Side-chain replacements in a minibinder modelled against a ComK family protein

A histidine near the C terminus of the target, a ComK family protein from Acholeplasmataceae, is the most distinctive residue of this site, since the starting 66-residue minibinder reaches it from two different helices. All structures and binding effects described here are computed, and none has been measured.

Target sequence, possibly a single domain of the protein: MKYIINTASGCTVFNQKEETYFITQLTFIKKLCEKHLFTLEGYLKSVKKHLKISYKIPIVINESLILFSTQAFRDYENIWINYANIEKTIFFKNQTKIIFFDKTELTIKITEEQYANIVHKINEIRHYKLSLK

Starting binder sequence: MSAAEVIEATLQLPEILAELPGLEPAARRFFRRAIRQARPGARRVLRRHARSTFRRGRELRRRLAQ

Computed backbone of the complex, before any changes:
Amino acid sequence: MKYIINTASGCTVFNQKEETYFITQLTFIKKLCEKHLFTLEGYLKSVKKHLKISYKIPIVINESLILFSTQAFRDYENIWINYANIEKTIFFKNQTKIIFFDKTELTIKITEEQYANIVHKINEIRHYKLSLK
Amino acid sequence: MSAAEVIEATLQLPEILAELPGLEPAARRFFRRAIRQARPGARRVLRRHARSTFRRGRELRRRLAQ
């Protein structure tokens, strides 16, 4: 999985192929969390409790599936992106170009600082999980 | 190296520091250099990441000593 966008009738998931769904982007994410045996709400509550992260919390499911949002979860302009599929990033003044391992590209309105902060949050969560072992 | 790349490259640094605390001065020099070379907007994130890295290394070292 590469990323998920909202559409007028639901959302579109970009993998090897585009797949359109008649559920919202947020509903798709909630179902994905439940497939991995946790609820989004419980995950967010736990991250807030154990880490000082309270906004645009990345969803770290496993090393192949690490989702971060570009906007608030309920924002129509929000894009969920799989960090684990990112090969490299190119930073412009007010935009970031993401290059996935299949060489497809996505340009988002995220600054280098915002992206670095996302990566920091991801690594805080990854490290917390490692420390429990 | 961008700020995000520094953060990714240092993911396992707390574990390294917990096992080899003598490496802390070199790690601090690495972060100071990375922060100096970063764009001003990314420096705050790198400083936060560095503080978290050393805190987690100390926490892990204490757990291993039990």

The histidine is the target's His127. It lies in a helical stretch, running from Glu112 to Ser131, that faces helices 1 and 3 of the binder. The target's Tyr83, also helical, and Phe91, on a strand, complete the site. Each variant is built on and compared with the reference, the most favored design up to that point, which at first is the starting binder.

(1) R56F replaces an arginine in binder helix 3 that forms a salt bridge with the target's Glu124 and lies against His127. The calculation shows no appreciable preference, and the reference is unchanged. Phe56 rests against both target residues but cannot pair with the glutamate's charge. Contact from the aromatic ring may make up for the salt bridge, or the bridge may contribute little.

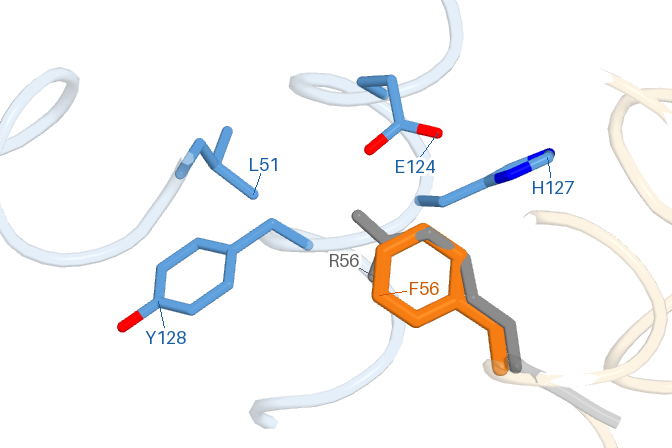
R56F is shown beside target residues Leu51, Glu124, His127 and Tyr128, with the old side chain in gray, the new one in orange and the target's residues in blue. The close-ups each come from a single predicted structure, whose polar contacts are dashed; the discussion ignores those that don't recur across predictions.

(2) L11M alters a leucine in binder helix 1 that sits against the target's Asn123 and Arg126. The replacement is predicted to be tolerated but brings no gain, so it is not retained. Met11 keeps these contacts and adds a backbone hydrogen bond to His127, while the binder's Glu15 and His49 lose their hydrogen bonds to the target's His127 and His120, respectively. A flexible nonpolar chain of similar size seems able to do the leucine's job.

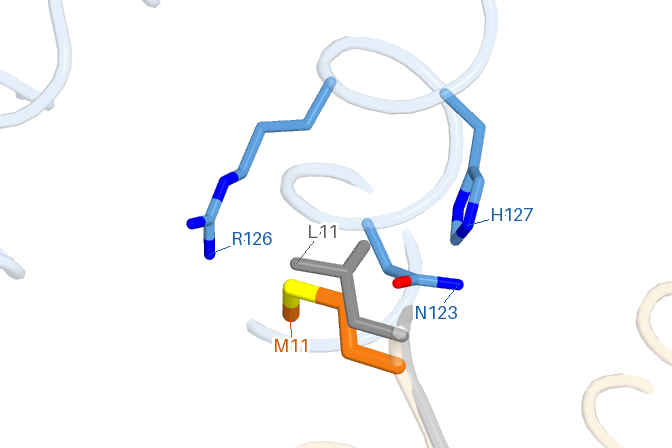
L11M is shown with target residues Asn123, Arg126 and His127.

(3) Near the end of binder helix 3, R63V removes an arginine that donates a hydrogen bond to the backbone of the target's Ser131. Predicted binding is essentially unchanged, and Arg63 stays. Val63 makes no persistent contact with the target. The hydrogen bond therefore appears dispensable, as is common at the edge of an interface, where water competes for the same groups.

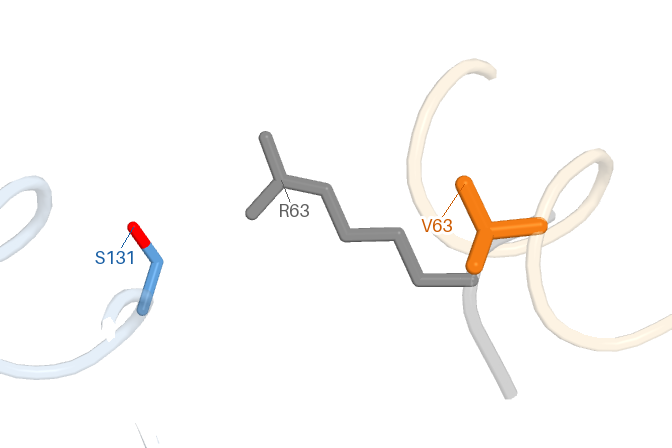
R63V is shown with the target's Ser131.

(4) R56K exchanges the binder arginine that pairs with the target's Glu124 and touches His127 for another basic residue. This variant is predicted to bind far better and becomes the reference. Lys56 preserves both interactions, and across the interface the binder's Leu11 now also reaches the target's His127 and Leu130. The slimmer lysine may let helix 1 settle more closely around the histidine, although the nearly unchanged contacts of position 56 do not account for so large an effect.

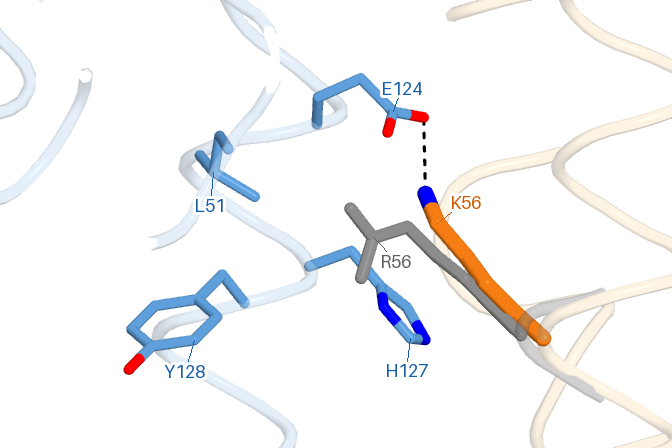
R56K is shown with target residues Leu51, Glu124, His127 and Tyr128.

(5) L11Y puts an aromatic ring in place of the binder leucine, which now touches the target's Asn123, Arg126, His127 and Leu130. The calculation disfavors it, and Leu11 is kept. Tyr11 forms a hydrogen bond to Arg126 but gives up Leu130, which the binder's Gln12 touches instead. The binder's Glu8 gains a hydrogen bond to Asn123, whereas Ile7 loses its backbone hydrogen bond to that residue and His49 loses contact with the target's His120. These scattered changes suggest that the rigid ring, unlike methionine, is too bulky to fit without shifting the binder.

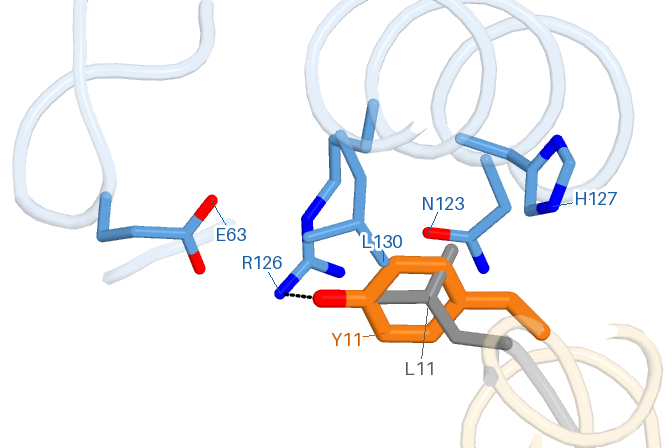
L11Y is shown with target residues Glu63, Asn123, Arg126, His127 and Leu130.

(6) E8I replaces a glutamate in binder helix 1 that lies against the target's Tyr83, hydrogen-bonds to it and forms a salt bridge with Arg126. It is predicted to destabilize the complex severely and is discarded. The model no longer settles on a reliable binding arrangement, so no new contacts can be assigned. An isoleucine side chain can neither accept a hydrogen bond nor balance a positive charge, which suggests that the carboxylate is an important anchor.

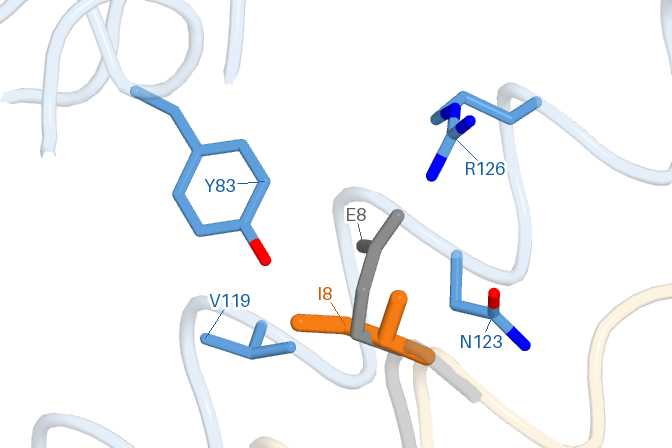
E8I is shown with target residues Tyr83, Val119, Asn123 and Arg126.

(7) K56L substitutes a branched nonpolar side chain for the binder lysine that meets the target's Glu124 and His127. Binding is predicted to be much worse, and Lys56 remains. The placement of this variant on the target is too uncertain to interpret. Loss of charge is unlikely to be the whole explanation, because phenylalanine performs about as well as arginine here. Leucine may lack the reach or shape to lie along His127 as the other side chains do.

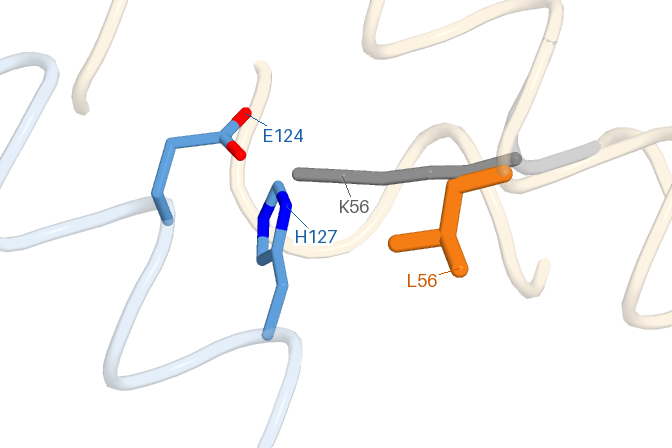
K56L is shown with target residues Glu124 and His127.

(8) R44A truncates an arginine in binder helix 3 that, in the current reference, forms a salt bridge with the target's Glu113. The predicted effect is neutral, leaving the reference as it is. Ala44 has no lasting contact with the target. The ion pair probably yields little net benefit, since pairing two charges also costs them some of their hydration.

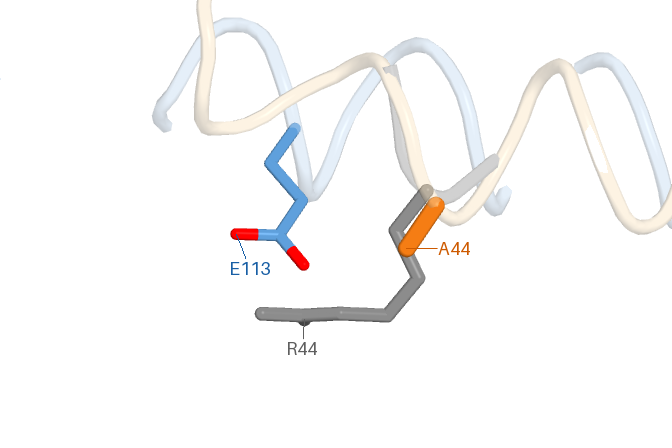
R44A is shown with the target's Glu113.

(9) T53L changes a threonine in binder helix 3 that has no regular contact with the target. The replacement is predicted to be advantageous and is carried forward. Leu53 also stays clear of the target, so interface contacts do not explain the gain. Leucine suits a helix better than the β-branched threonine does, and it may steady the segment that presents the binder's Ser52 and Lys56.

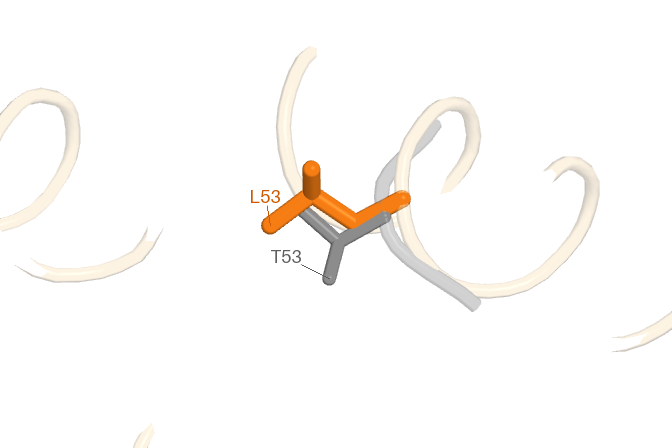
T53L is shown with no target residue near enough to be drawn.

(10) P14L replaces the proline in binder helix 1 that rests against the target's His127. The calculation strongly disfavors this variant, and the proline is retained. No dependable model of the complex emerges. Proline both presents a compact ring and constrains the backbone, so leucine could either crowd the histidine or alter the course of the helix.

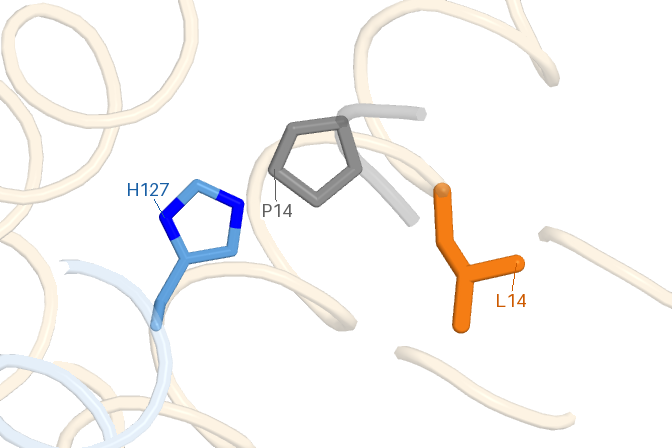
P14L is shown with the target's His127, the variant being superimposed on the pose of the earlier design.

(11) At the next position of binder helix 1, E15F exchanges a glutamate that hydrogen-bonds to the target's His127 for an aromatic residue. It is predicted to stabilize the complex and joins Lys56 and Leu53 in the reference. Phe15 lies across the target's His127, Leu130 and Ser131. Covering the histidine ring and the neighboring leucine with nonpolar surface appears to be worth more than the hydrogen bond it displaces.

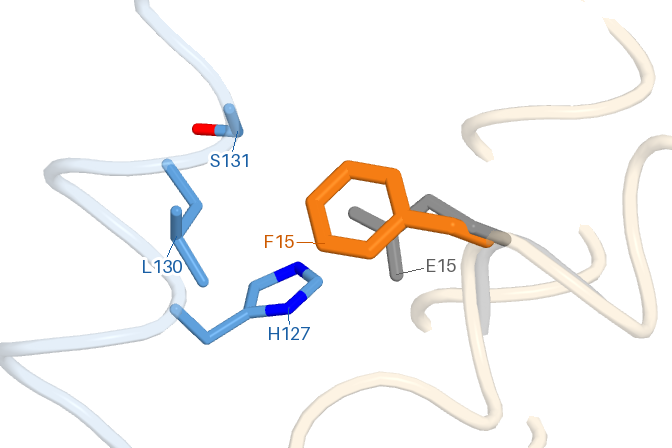
E15F is shown with target residues His127, Leu130 and Ser131.

(12) L11S places a small polar residue where the binder leucine contacts the target's Asn123, Arg126, His127 and Leu130. The change is predicted to be highly damaging and is not adopted. Ser11 is left with only a backbone hydrogen bond to His127. The binder's Lys56 gains a hydrogen bond to the same histidine, but Ile7 loses its backbone bond to Asn123 and Phe15 no longer reaches Ser131. Together with the methionine and tyrosine variants, this suggests that position 11 needs a medium-sized nonpolar side chain to fill its space.

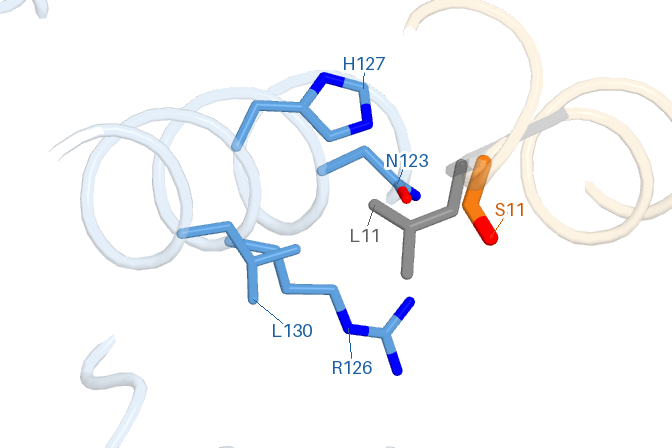
L11S is shown with target residues Asn123, Arg126, His127 and Leu130.

(13) G57A+L64A alters two residues of binder helix 3, neither of which consistently touches the target. The pair is favored by the calculation, and both replacements enter the reference. The alanines also remain out of contact. The binder's Leu11 trades its packing against His127 for a backbone hydrogen bond, Ile7 leaves the target's Ala116, and Lys56 loses its salt bridge with Glu124. These shifts offer no clear explanation. Alanine in place of glycine often stiffens a helix, but neither replacement is tested alone, so the gain belongs to the pair.

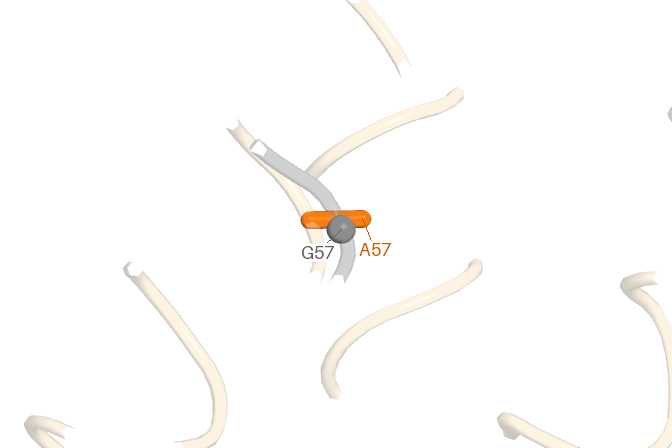
G57A is shown with no target residue close enough to appear.

(14) S2K lengthens a serine in the binder's N-terminal loop that only grazes the target's Phe91 and Glu112. The variant is predicted to bind worse, so Ser2 stays. Lys2 lies against Phe91 and forms a hydrogen bond to the backbone of the target's Thr89. The added contacts do not explain the decline, although holding a long, flexible side chain in place may cost more than they return.

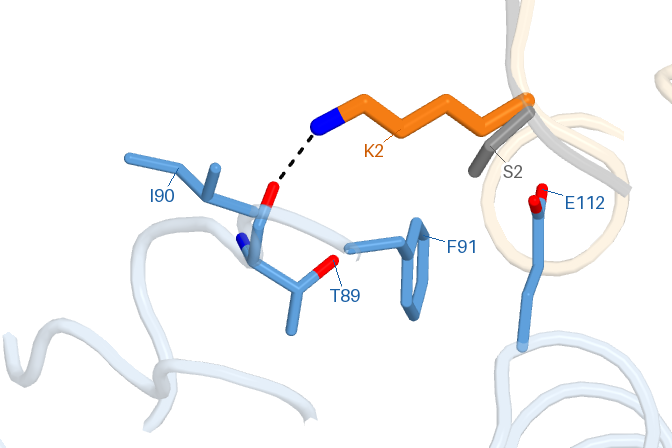
S2K is shown with target residues Thr89, Ile90, Phe91 and Glu112.

(15) E8R reverses the charge of the binder glutamate that engages the target's Tyr83 and Arg126. A large destabilization is predicted, and Glu8 is kept. Arg8 still touches Tyr83 and finds a hydrogen bond to the backbone of the target's Ile86, but the original hydrogen bond and salt bridge are gone. The binder's Leu11 regains packing against His127 while leaving Asn123, and Phe15 slips off His127. As with isoleucine, the likely cause is the missing carboxylate, here perhaps compounded by a positive charge near Arg126.

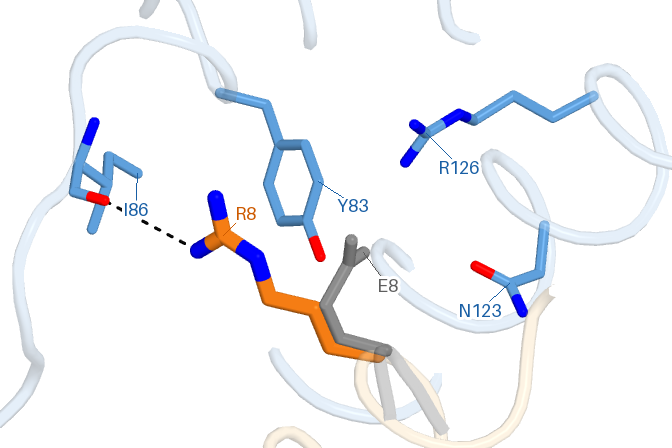
E8R is shown with target residues Tyr83, Ile86, Asn123 and Arg126.

(16) R44E+R48Q replaces two arginines of binder helix 3. Arg44 pairs with the target's Glu113, while Arg48 hydrogen-bonds to Asn117 and lies against His120. The combination is disfavored by the calculation and is dropped. Glu44 makes no sustained contact, and Gln48 only brushes Asn117 and His120. The binder's Leu11 loses the target's Leu130, although Ile7 returns to Ala116 and Lys56 bonds to Glu124 and His127. Since alanine is tolerated at position 44, losing that salt bridge is probably not the cause. The weakened contacts at position 48 or the new negative charge near Glu113 could be responsible, and this variant cannot separate them.

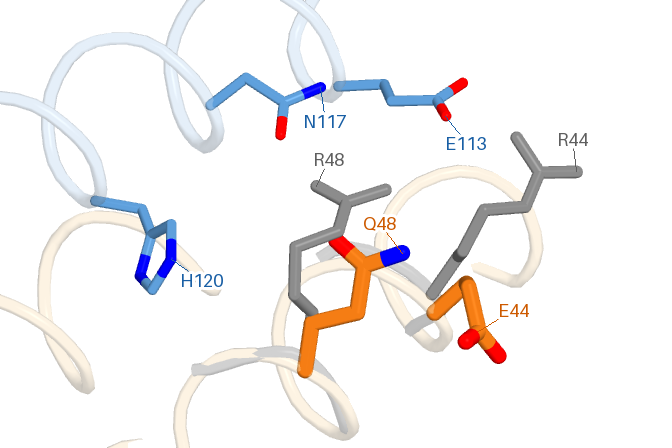
R44E+R48Q is shown with target residues Glu113, Asn117 and His120.

(17) V45A trims a valine in binder helix 3 that sits against the target's Ala116 and Asn117. It is predicted to destabilize the complex, and the valine is retained. Ala45 reaches only Ala116, which the binder's Ile7 now touches as well. Because the target's alanine is so small, the binder probably has to supply the bulk at this spot, and a methyl group may be too little.

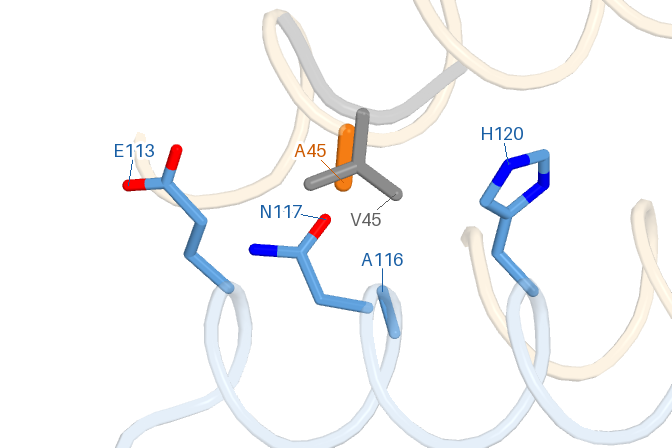
V45A is shown with target residues Glu113, Ala116, Asn117 and His120.

(18) P14V introduces a small branched residue in place of the binder proline that touches the target's His127. This variant is predicted to bind much worse and is set aside. Val14 still contacts the histidine, and the binder's Lys56 recovers its salt bridge with Glu124, but Leu11 loses the target's Leu130. With both valine and leucine disfavored, a nonpolar side chain alone seems insufficient. The proline's ring shape or its effect on the backbone may be what positions this part of helix 1.

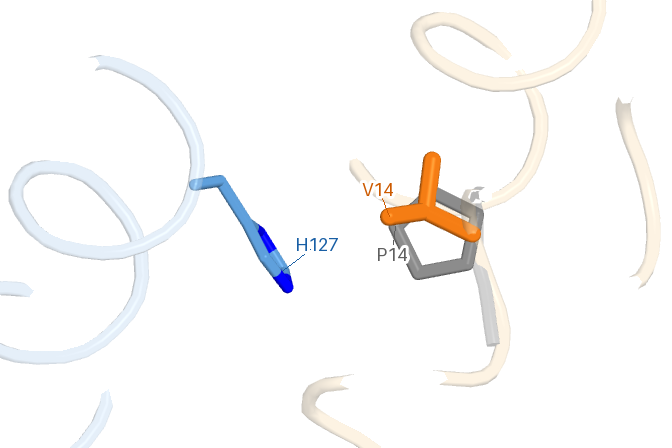
P14V is shown with the target's His127.

(19) P14V+A42E combines the replacement of the proline beside the target's His127 with that of an alanine in binder helix 3 that rests against the target's Glu112. The pair is predicted to be severely damaging, and the reference stands. Val14 keeps its contact with His127, while Glu42 touches Glu112 and brings two negative charges close together. The binder's Arg44 loses its salt bridge with Glu113 and His49 stops packing against His120, although Lys56 again pairs with Glu124. Repulsion is plausible, but P14V alone already carries a large predicted penalty, so the contribution of A42E is unresolved.

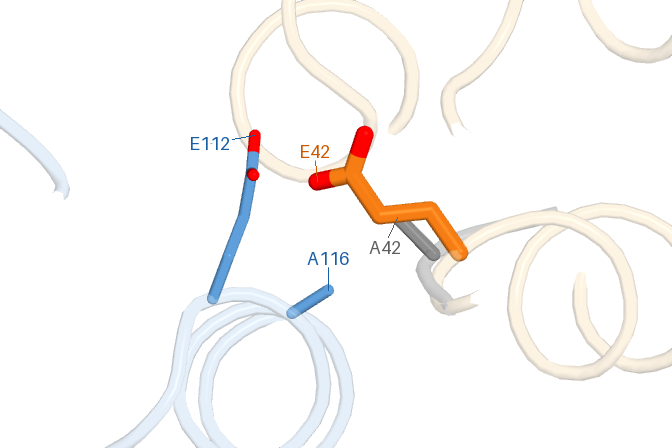
A42E is shown with target residues Glu112 and Ala116.

The best design overall is the reference established by variant 13, which carries E15F+T53L+R56K+G57A+L64A. It is predicted to bind far better than the starting binder, and its interface is modelled with confidence.

Final binder sequence: MSAAEVIEATLQLPFILAELPGLEPAARRFFRRAIRQARPGARRVLRRHARSLFRKARELRRRAAQ

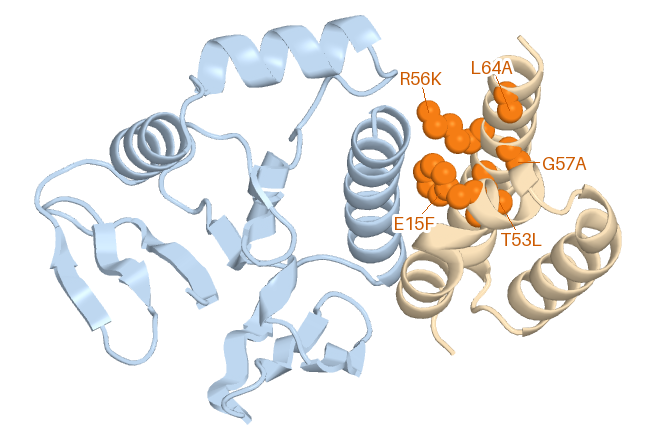
The whole final complex is shown with the target in pale blue, the binder in pale orange and the side chains that differ from the start as orange spheres.

For this target, the predictions favor a binder that surrounds His127 with well-fitted side chains and anchors an acid between Tyr83 and Arg126. On binder helix 1, this means glutamate at position 8, a medium-sized nonpolar residue such as leucine at 11, proline at 14 and an aromatic ring at 15 that extends to the target's Leu130 and Ser131. The binder's Ala4 and Ile7 continue this surface over the target's Tyr115, Val119, His120 and Asn123, though neither is varied here.

On binder helix 3, the predictions favor lysine at position 56 and valine over alanine at 45. In the final model Lys56 lies against the target's His127 and hydrogen-bonds to Ser131, so its value does not seem to depend on a salt bridge with Glu124. The binder's Arg48, His49 and Ser52 supply hydrogen bonds to the target's Asn117, His120 and Glu124, and Arg39 pairs with Glu112, but their individual worth is untested. The contacts of the binder's Arg44 and Arg63 appear dispensable, whereas helix-forming residues away from the target, namely Leu53 and the Ala57 and Ala64 pair, are favored.

The calculations argue against removing the acid at binder position 8 or the proline at 14, and against serine or tyrosine at 11, leucine at 56 and lysine at 2. They also suggest caution with acidic residues facing the target's Glu112 and Glu113, although that evidence comes only from combined replacements.